Substitutions in a minibinder designed against a helix-turn-helix DNA binding domain protein

The target was a helix-turn-helix DNA binding domain protein, or possibly one domain of it. Its site comprised a set of β-strands, one with an edge available for pairing, and the neighboring loops and helical residues. All structures were predictions, and every effect on binding was judged from a computed assessment of the interface rather than measured.

Target sequence: MTQTFVRINARRAELREFAEAHGWTNVSIYQYHDRFERTITLDADEPMARVAASMGWELKESLYVGYTHDNRVHDVAYHSPADQAALDGSFVTSHVAKGTNKRDKAFAHLAQPAWTPARDA

Starting binder, 92 residues: QRPYAMMIYFYVKGVQFDIPIPKDDDGEPSLTKEEALEIITAVAEEARRKGVSVEEVLDKAEKALLVLLGEIKGISEEELREVFEEVRRKFQ

In silico complex, binder last:
């Protein structure tokens, strides 16, 4: 075998660059973890916007991408502003599950237009 | 240091915080006291950087980890509480 360090780094770098190109900011502080965030702006009359205003929250969508030790995508978990509101006062866990297409799923999430309430209805 | 088996998510004042839990050789959630100290310190630093109450973030993180402790190998309840006590002292 021989996979070079550069090839593995390039694939993770590609995902990060794609995220930035689509308006996401990487706010991760951990080695095998990227967390991309995008601030959501809704019309002021939307129920979710009213909740956020009353609570003083910025509404965000976020995408967690988890990596193996050689930087292959191993996990992907998306959270919407609806999840943010539903989880006030609690916590959620995700467990890494085996599967295929995780990298493709990460790109698909990042390529989506900004979240709206209609997307989760 | 190690890839993660479990990810804990919570919010304080609308700000999301993540706590990664490493995996052992069998792929199960595992956390040493040293790793816990590193991770919880990083969470506290992030809370301070984002202008969110460190105390409030640490309270939620500790509650979450205590609920999940039966699922996480490698660290005892006593060790976990010692980690949080130490980090709280650092950020007072």
């Amino acid at each position: 075998m021989t996979q070079t360090f550069v090839r593995i780094n390039a694939r993770r770098a590609e995902l990060r660059e794609f995220a930035e190109a689509h308006g996401w900011t990487n706010v991760s502080i951990y080695q095998y973890h990227d967390r991309f965030e995008r601030t959501i702006t809704l019309d002021a009359d939307e129920p979710m916007a009213r909740v956020a205003a009353s609570m003083g929250w910025e509404l965000k969508e976020s995408l967690y991408v988890g990596y193996t030790h050689d930087n292959r995508v191993h996990d992907v978990a998306y959270h919407s502003p609806a999840d943010q509101a539903a989880l006030d006062g609690s916590f959620v866990t995700s467990h890494v599950a085996k599967g295929t297409n995780k990298r493709d799923k990460a790109f698909a999430h990042l390529a989506q237009p900004a979240w709206t309430p209609a997307r989760d209805a | 240091q190690r890839p993660y088996a479990m990810m804990i998510y919570f919010y304080v004042k609308g700000v999301q915080f993540d706590i990664p839990i490493p995996k052992d050789d069998d792929g199960e959630p595992s956390l040493t006291k040293e790793e816990a100290l590193e991770i919880i310190t990083a969470v506290a630093e992030e809370a301070r950087r984002k202008g969110v109450s460190v105390e409030e973030v640490l309270d939620k993180a500790e509650k979450a980890l205590l609920v999940l402790l039966g699922e996480i190998k490698g660290i005892s309840e006593e060790e976990l509480r010692e980690v949080f006590e130490e980090v709280r002292r650092k950020f007072q």

In the starting design, the binder's first strand paired with the target through backbone hydrogen bonds from A5, M7 and Y9 to target V96, S94 and V92. On its second strand, D18 formed a salt bridge with target R35. Binder I8, F10, A64, V67 and L68 surrounded target F91.

1. A42K, in the binder's first helix, scored above the starting design. Alanine had only grazed target I29 and Y30, whereas lysine lay against Y30. Its long aliphatic stem probably covered aromatic surface that a methyl group could hardly reach. This variant became the best design so far.

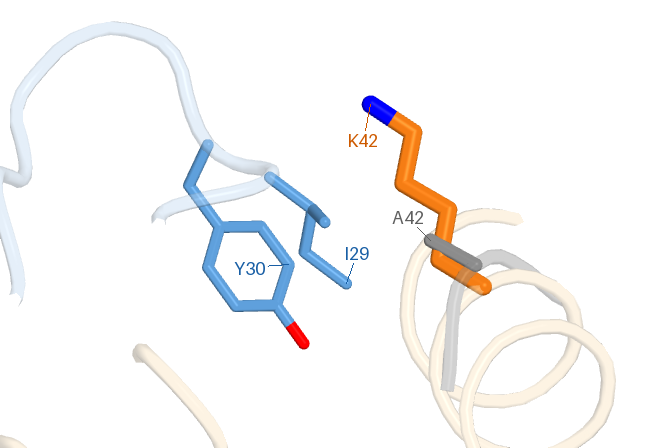
Binder substitution A42K, with the old side chain in gray, the new one in orange, and target I29 and Y30 in blue. Here and below, any dashes link polar atoms that lie close in one sampled model; the text counts only contacts that most of the models share.

2. At the next helix position, V43W scored far below the best design so far and was dropped. Valine had made marginal contact with target Y30, and tryptophan made equally marginal contact with target R35. These contacts did not explain so large a loss, although the bulky indole may have disturbed the binder's own packing.

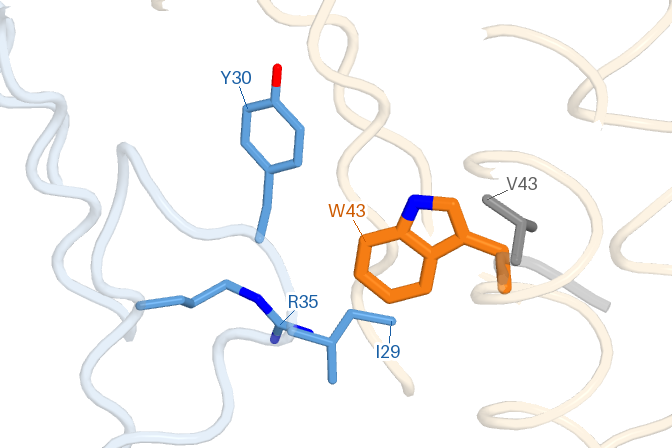
Binder V43W with target I29, Y30 and R35.

3. The variant carrying G14P, in the loop between the binder's strands, scored below the best design so far. Glycine's backbone hydrogen bond to target Q84 disappeared, while proline and binder K13 settled against target W57. Proline lacks an amide hydrogen and restricts the backbone, so it probably suited this turn less well despite the added packing. Glycine was kept.

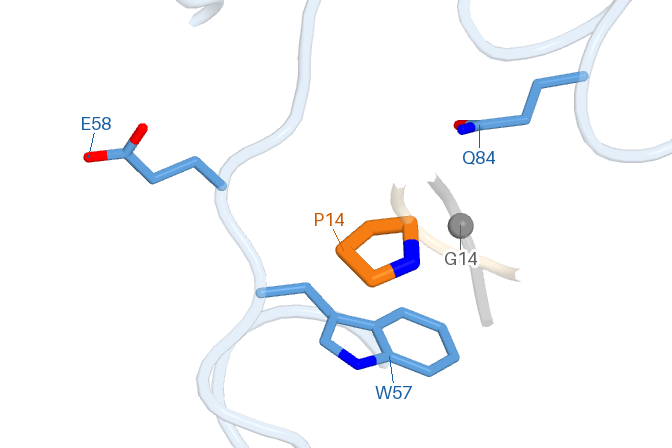
Binder G14P with target W57, E58 and Q84.

4. Two loop substitutions, Y4L and K23E, together scored far below the best design so far. Binder Y4 had rested on target H33, but leucine only brushed target Y64, H74 and V96. Position 23 lost its faint contact with target H74. Binder P3 also left target Y32, and binder E71 lost its hydrogen bond to target H95. Removing the aromatic ring may have loosened the N-terminal loop, but the two effects could not be separated. Neither substitution was kept.

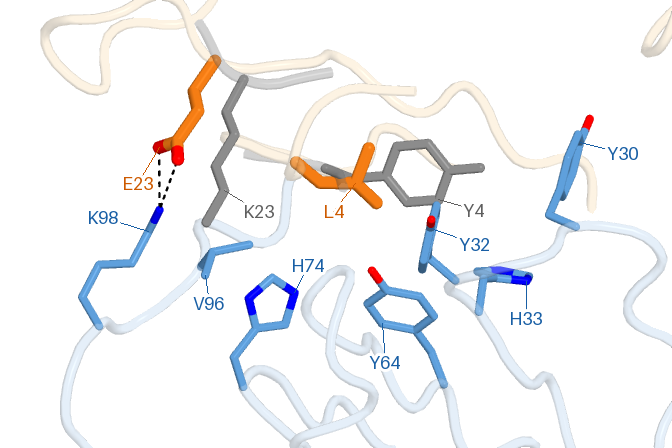
Binder Y4L and K23E with target residues including H33, Y64, H74 and V96.

5. I8G, in the first strand, scored about level with the best design so far. Isoleucine had packed against target F91; glycine merely skimmed F91, V92 and T93, and binder V67 also lost contact with F91. The remaining nonpolar residues around that ring may have been sufficient. The substitution was not carried forward.

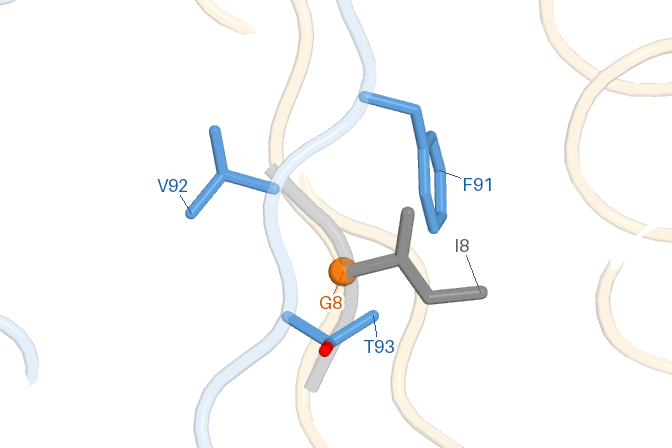
Binder I8G with target F91, V92 and T93.

6. Near the binder's N terminus, R2V scored below the best design so far. Arginine had lightly touched target Y32, whereas valine sat against target H74. Binder Q1 gained a backbone hydrogen bond with target H69, and binder D18 gained packing with target H33. These added contacts did not account for the decline, and arginine stayed.

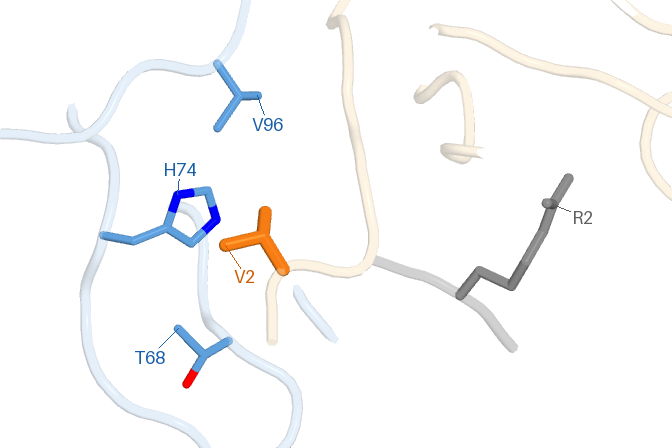
Binder R2V, with the old binder laid onto the new pose, beside target T68, H74 and V96.

7. Combining K13G in the loop with D18Y in the second strand gave a variant that scored far below the best design so far. Position 13 remained in slight contact with target W57. Tyrosine kept the backbone hydrogen bond to target Y30, bonded to the backbone of target I29, and contacted target Y30, H33, R35 and Y64, while binder Q16 gained a hydrogen bond to R35. The salt bridge with R35 was lost, however. That charge pair plausibly mattered more than the new contacts, though neither substitution was tested alone. Both were discarded.

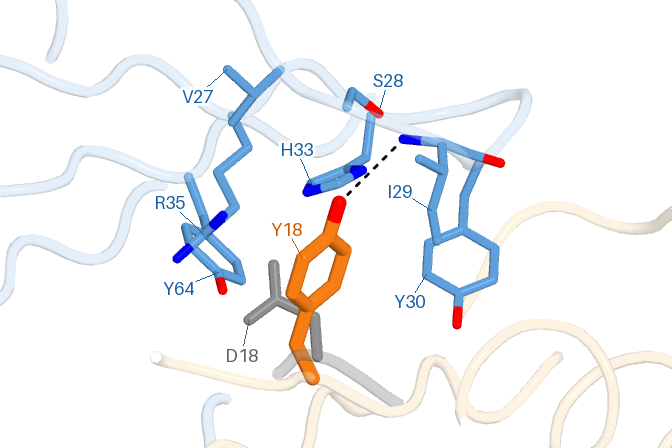
Binder D18Y with target residues including I29, Y30, H33, R35 and Y64.

8. Y9H in the first strand and G70K in the second helix jointly scored above the best design so far. Histidine retained tyrosine's packing against target Y64, H79 and V92 and its backbone pairing with V92, and added a hydrogen bond to target S94. Position 70 had no stable target contact before or after, and binder E71 lost its hydrogen bond to target H95. The smaller, polar ring offered a possible explanation, but this variant alone could not assign credit. Both substitutions were carried forward with A42K.

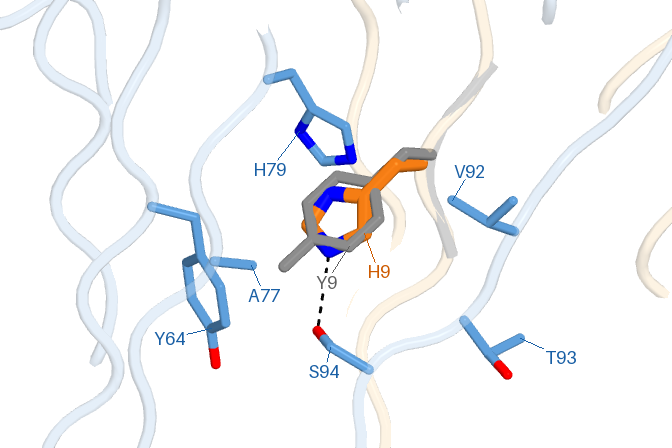
Binder Y9H with target residues including Y64, H79, V92 and S94.

9. M6L, also in the first strand, scored below the best design so far and was rejected. Both side chains lay against target T93 and H95, but binder Y4 lost its packing with target Y30. Branched leucine may have fitted less easily than flexible methionine and shifted the adjoining loop.

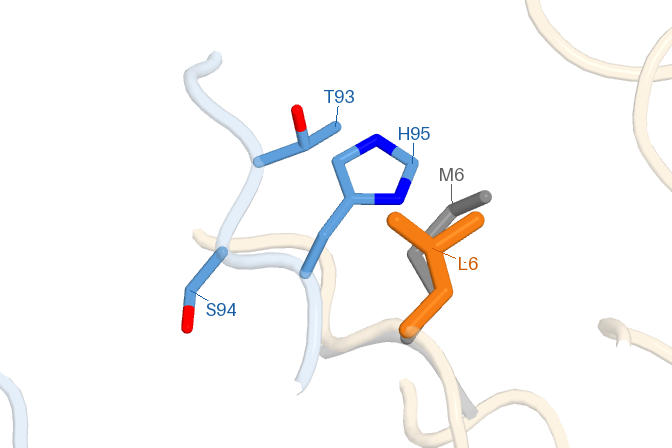
Binder M6L with target T93, S94 and H95.

10. With Y11Q, late in the first strand, the variant scored about the same as the best design so far. Glutamine preserved packing with target Q84 and L87 and added hydrogen bonds to Q84 and the L87 backbone, which binder K60 also engaged. Meanwhile, binder G14 and Q16 lost hydrogen bonds to target Q84 and S62, respectively, and binder D18 lost packing with target R35. Gains and losses apparently balanced, and tyrosine was retained.

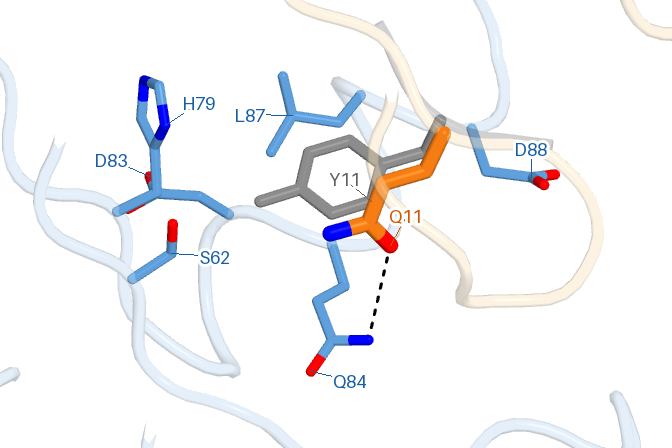
Binder Y11Q with target residues including S62, Q84 and L87.

11. M7F in the first strand, paired with A64F in the second helix, scored below the best design so far. Like methionine, binder F7 contacted target H33 and Y64 and paired with the S94 backbone. Binder F64 reached target S90 as well as F91, and binder H9 gained packing with target S94. No lost contact explained the result, although either rigid ring might have crowded the interface. Neither was adopted.

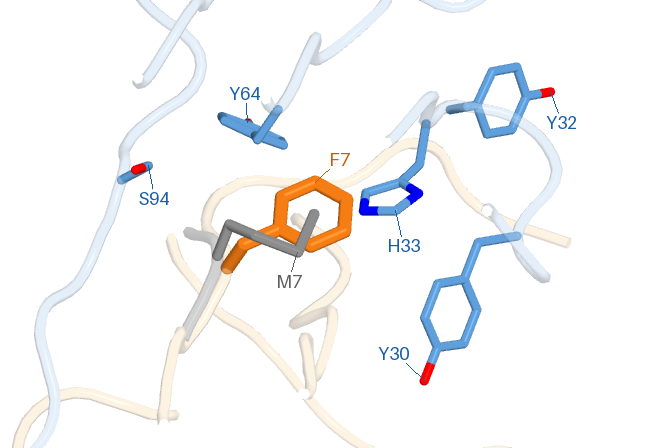
Binder M7F with target residues including H33, Y64 and S94.

12. The reversion H9Y scored below the best design so far. Tyrosine kept the backbone pairing and the contacts with target Y64, H79 and V92, but pressed against target S94 without hydrogen bonding to it. Because binder K70 remained, this variant isolated the advantage of histidine, which probably came from placing a ring nitrogen near the serine. Histidine was kept.

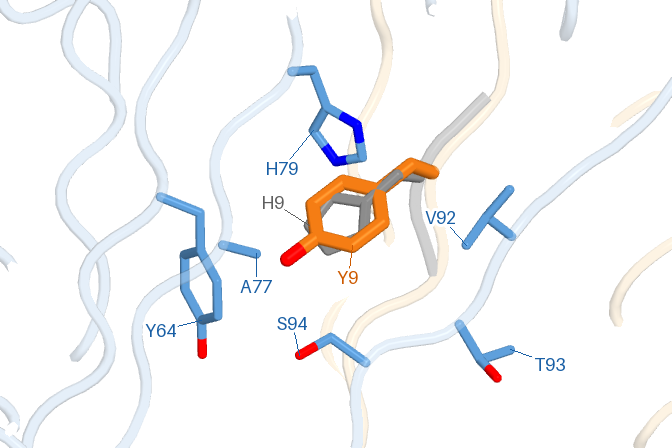
Binder H9Y with target residues including Y64, H79, V92 and S94.

13. P3D in the N-terminal loop and K42S in the first helix scored far below the best design so far. Proline had rested on target Y32, T68 and H69; aspartate kept the T68 contact and hydrogen bonded to H69, but left Y32. Serine lost lysine's contact with target Y30. Binder Y4 moved from Y30 to target Y64 and H74, binder D18 lost its backbone bond to Y30, and binder M7 left target H33. The broad retreat from Y30 was a likely cause, though it could not be traced to one substitution. Both were dropped.

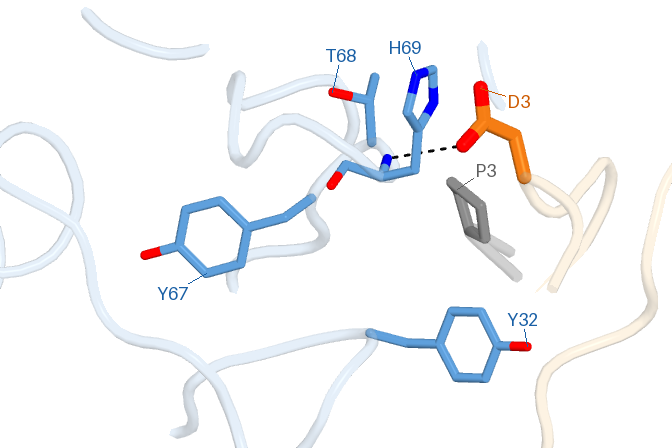
Binder P3D with target Y32, Y67, T68 and H69.

14. In the first helix, E46L scored on a par with the best design so far. Leucine contacted target I29 as glutamate had, suggesting that either side chain's carbon atoms could serve. Binder K13 and Q16 gained hydrogen bonds to target D88 and H79, respectively, while binder D18 lost packing with target R35. Binder K50 exchanged one like-charged neighbor, target R35, for another, target K60. Glutamate stayed.

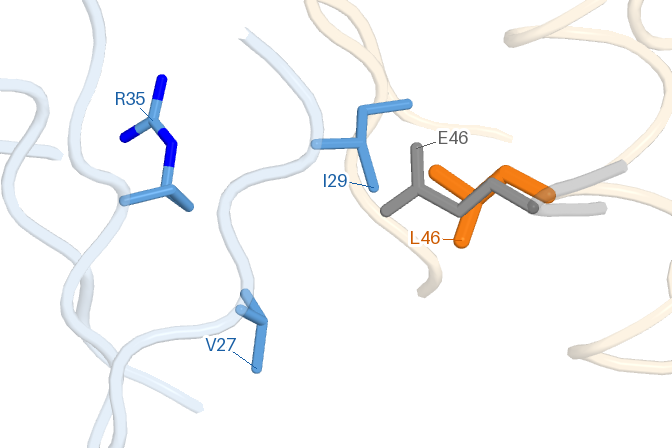
Binder E46L with target V27, I29 and R35.

15. The first-strand pair M7K and H9Y scored far below the best design so far and was discarded. Lysine kept contact with target Y64 and gained a salt bridge with target D75 and a further hydrogen bond to S94, but left target H33. Tyrosine bonded to target H79 instead of S94 and lost packing with Y64. Binder Y4 also came away from target Y30 and Y32. Since H9Y alone had cost less, lysine probably added to the loss, perhaps by bringing a charge into an aromatic patch.

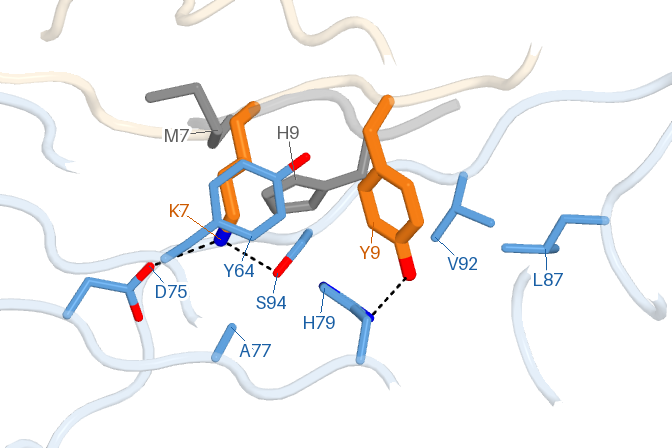
Binder H9Y and M7K with target residues including Y64, D75, H79, V92 and S94.

16. K60L, in the binder's second helix, scored above the best design so far and was carried forward. Lysine had scarcely reached target D88 and G89, whereas leucine nestled against target G89 and S90. Binder Y11 gained backbone pairing with both, and binder K13 gained a backbone hydrogen bond to target W57. A compact nonpolar side chain probably helped this target segment lie close enough to extend the strand pairing.

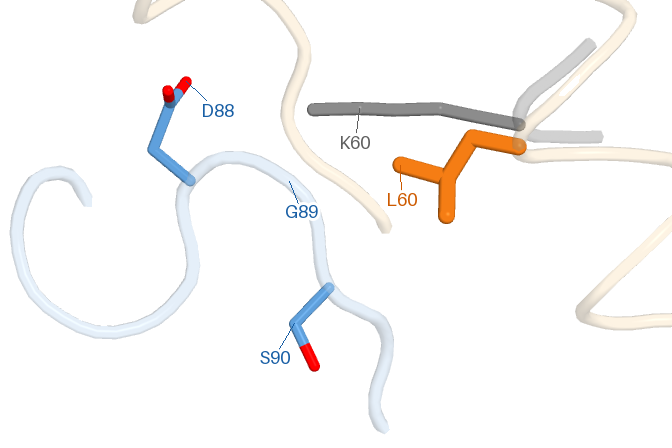
Binder K60L with target D88, G89 and S90.

17. The loop substitution K13R scored roughly level with the best design so far and was not adopted. Both residues made backbone hydrogen bonds to target W57 and D88. With the main chain providing the contacts and the positive charge conserved, the exchange presumably changed little.

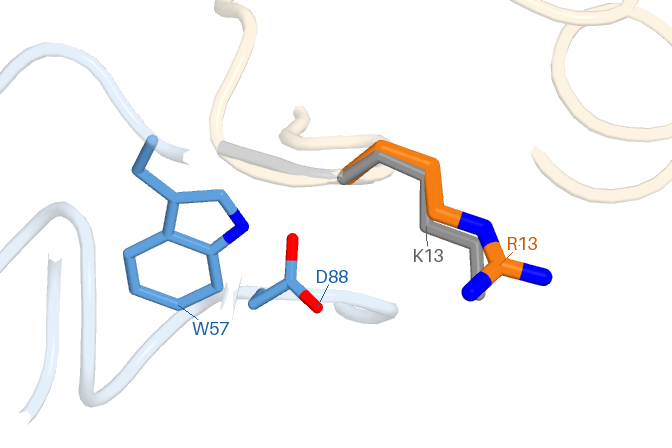
Binder K13R with target W57 and D88.

The best design overall was variant 16, which carried Y9H, A42K, K60L and G70K. It scored far above the starting design, and its interface was predicted with confidence.

Final binder sequence: QRPYAMMIHFYVKGVQFDIPIPKDDDGEPSLTKEEALEIITKVAEEARRKGVSVEEVLDLAEKALLVLLKEIKGISEEELREVFEEVRRKFQ

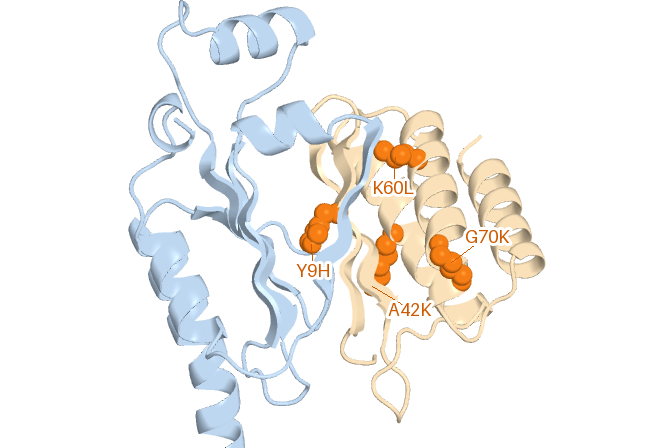
The final complex, with the target in pale blue, the binder in pale orange, and side chains that differ from the start as orange spheres.

Against this target, the predictions favored a binder strand paired along target G89 to V96 through positions 5, 7, 9 and 11. Histidine at 9 was preferred to tyrosine beside target S94, methionine at 6 to leucine, and leucine at 60 to lysine beside target G89 and S90. Nonpolar residues at 10, 64, 67 and 68 enclosed target F91. On the other flank, the favored design had long-chained K42 and aromatic Y4 against target Y30, flexible, uncharged M7 against target H33 and Y64, and acidic D18 opposite target R35. Binder positions 8, 11, 13 and 46 each tolerated a single substitution, and K70 had no demonstrated role.

The predictions disfavored tryptophan at binder position 43, proline at 14 and valine at 2. Less directly, the paired substitutions argued against a positive charge at 7, phenylalanines at both 7 and 64, and giving up the salt bridge to target R35 or the packing around target Y30, Y32 and H33, even in exchange for new contacts elsewhere.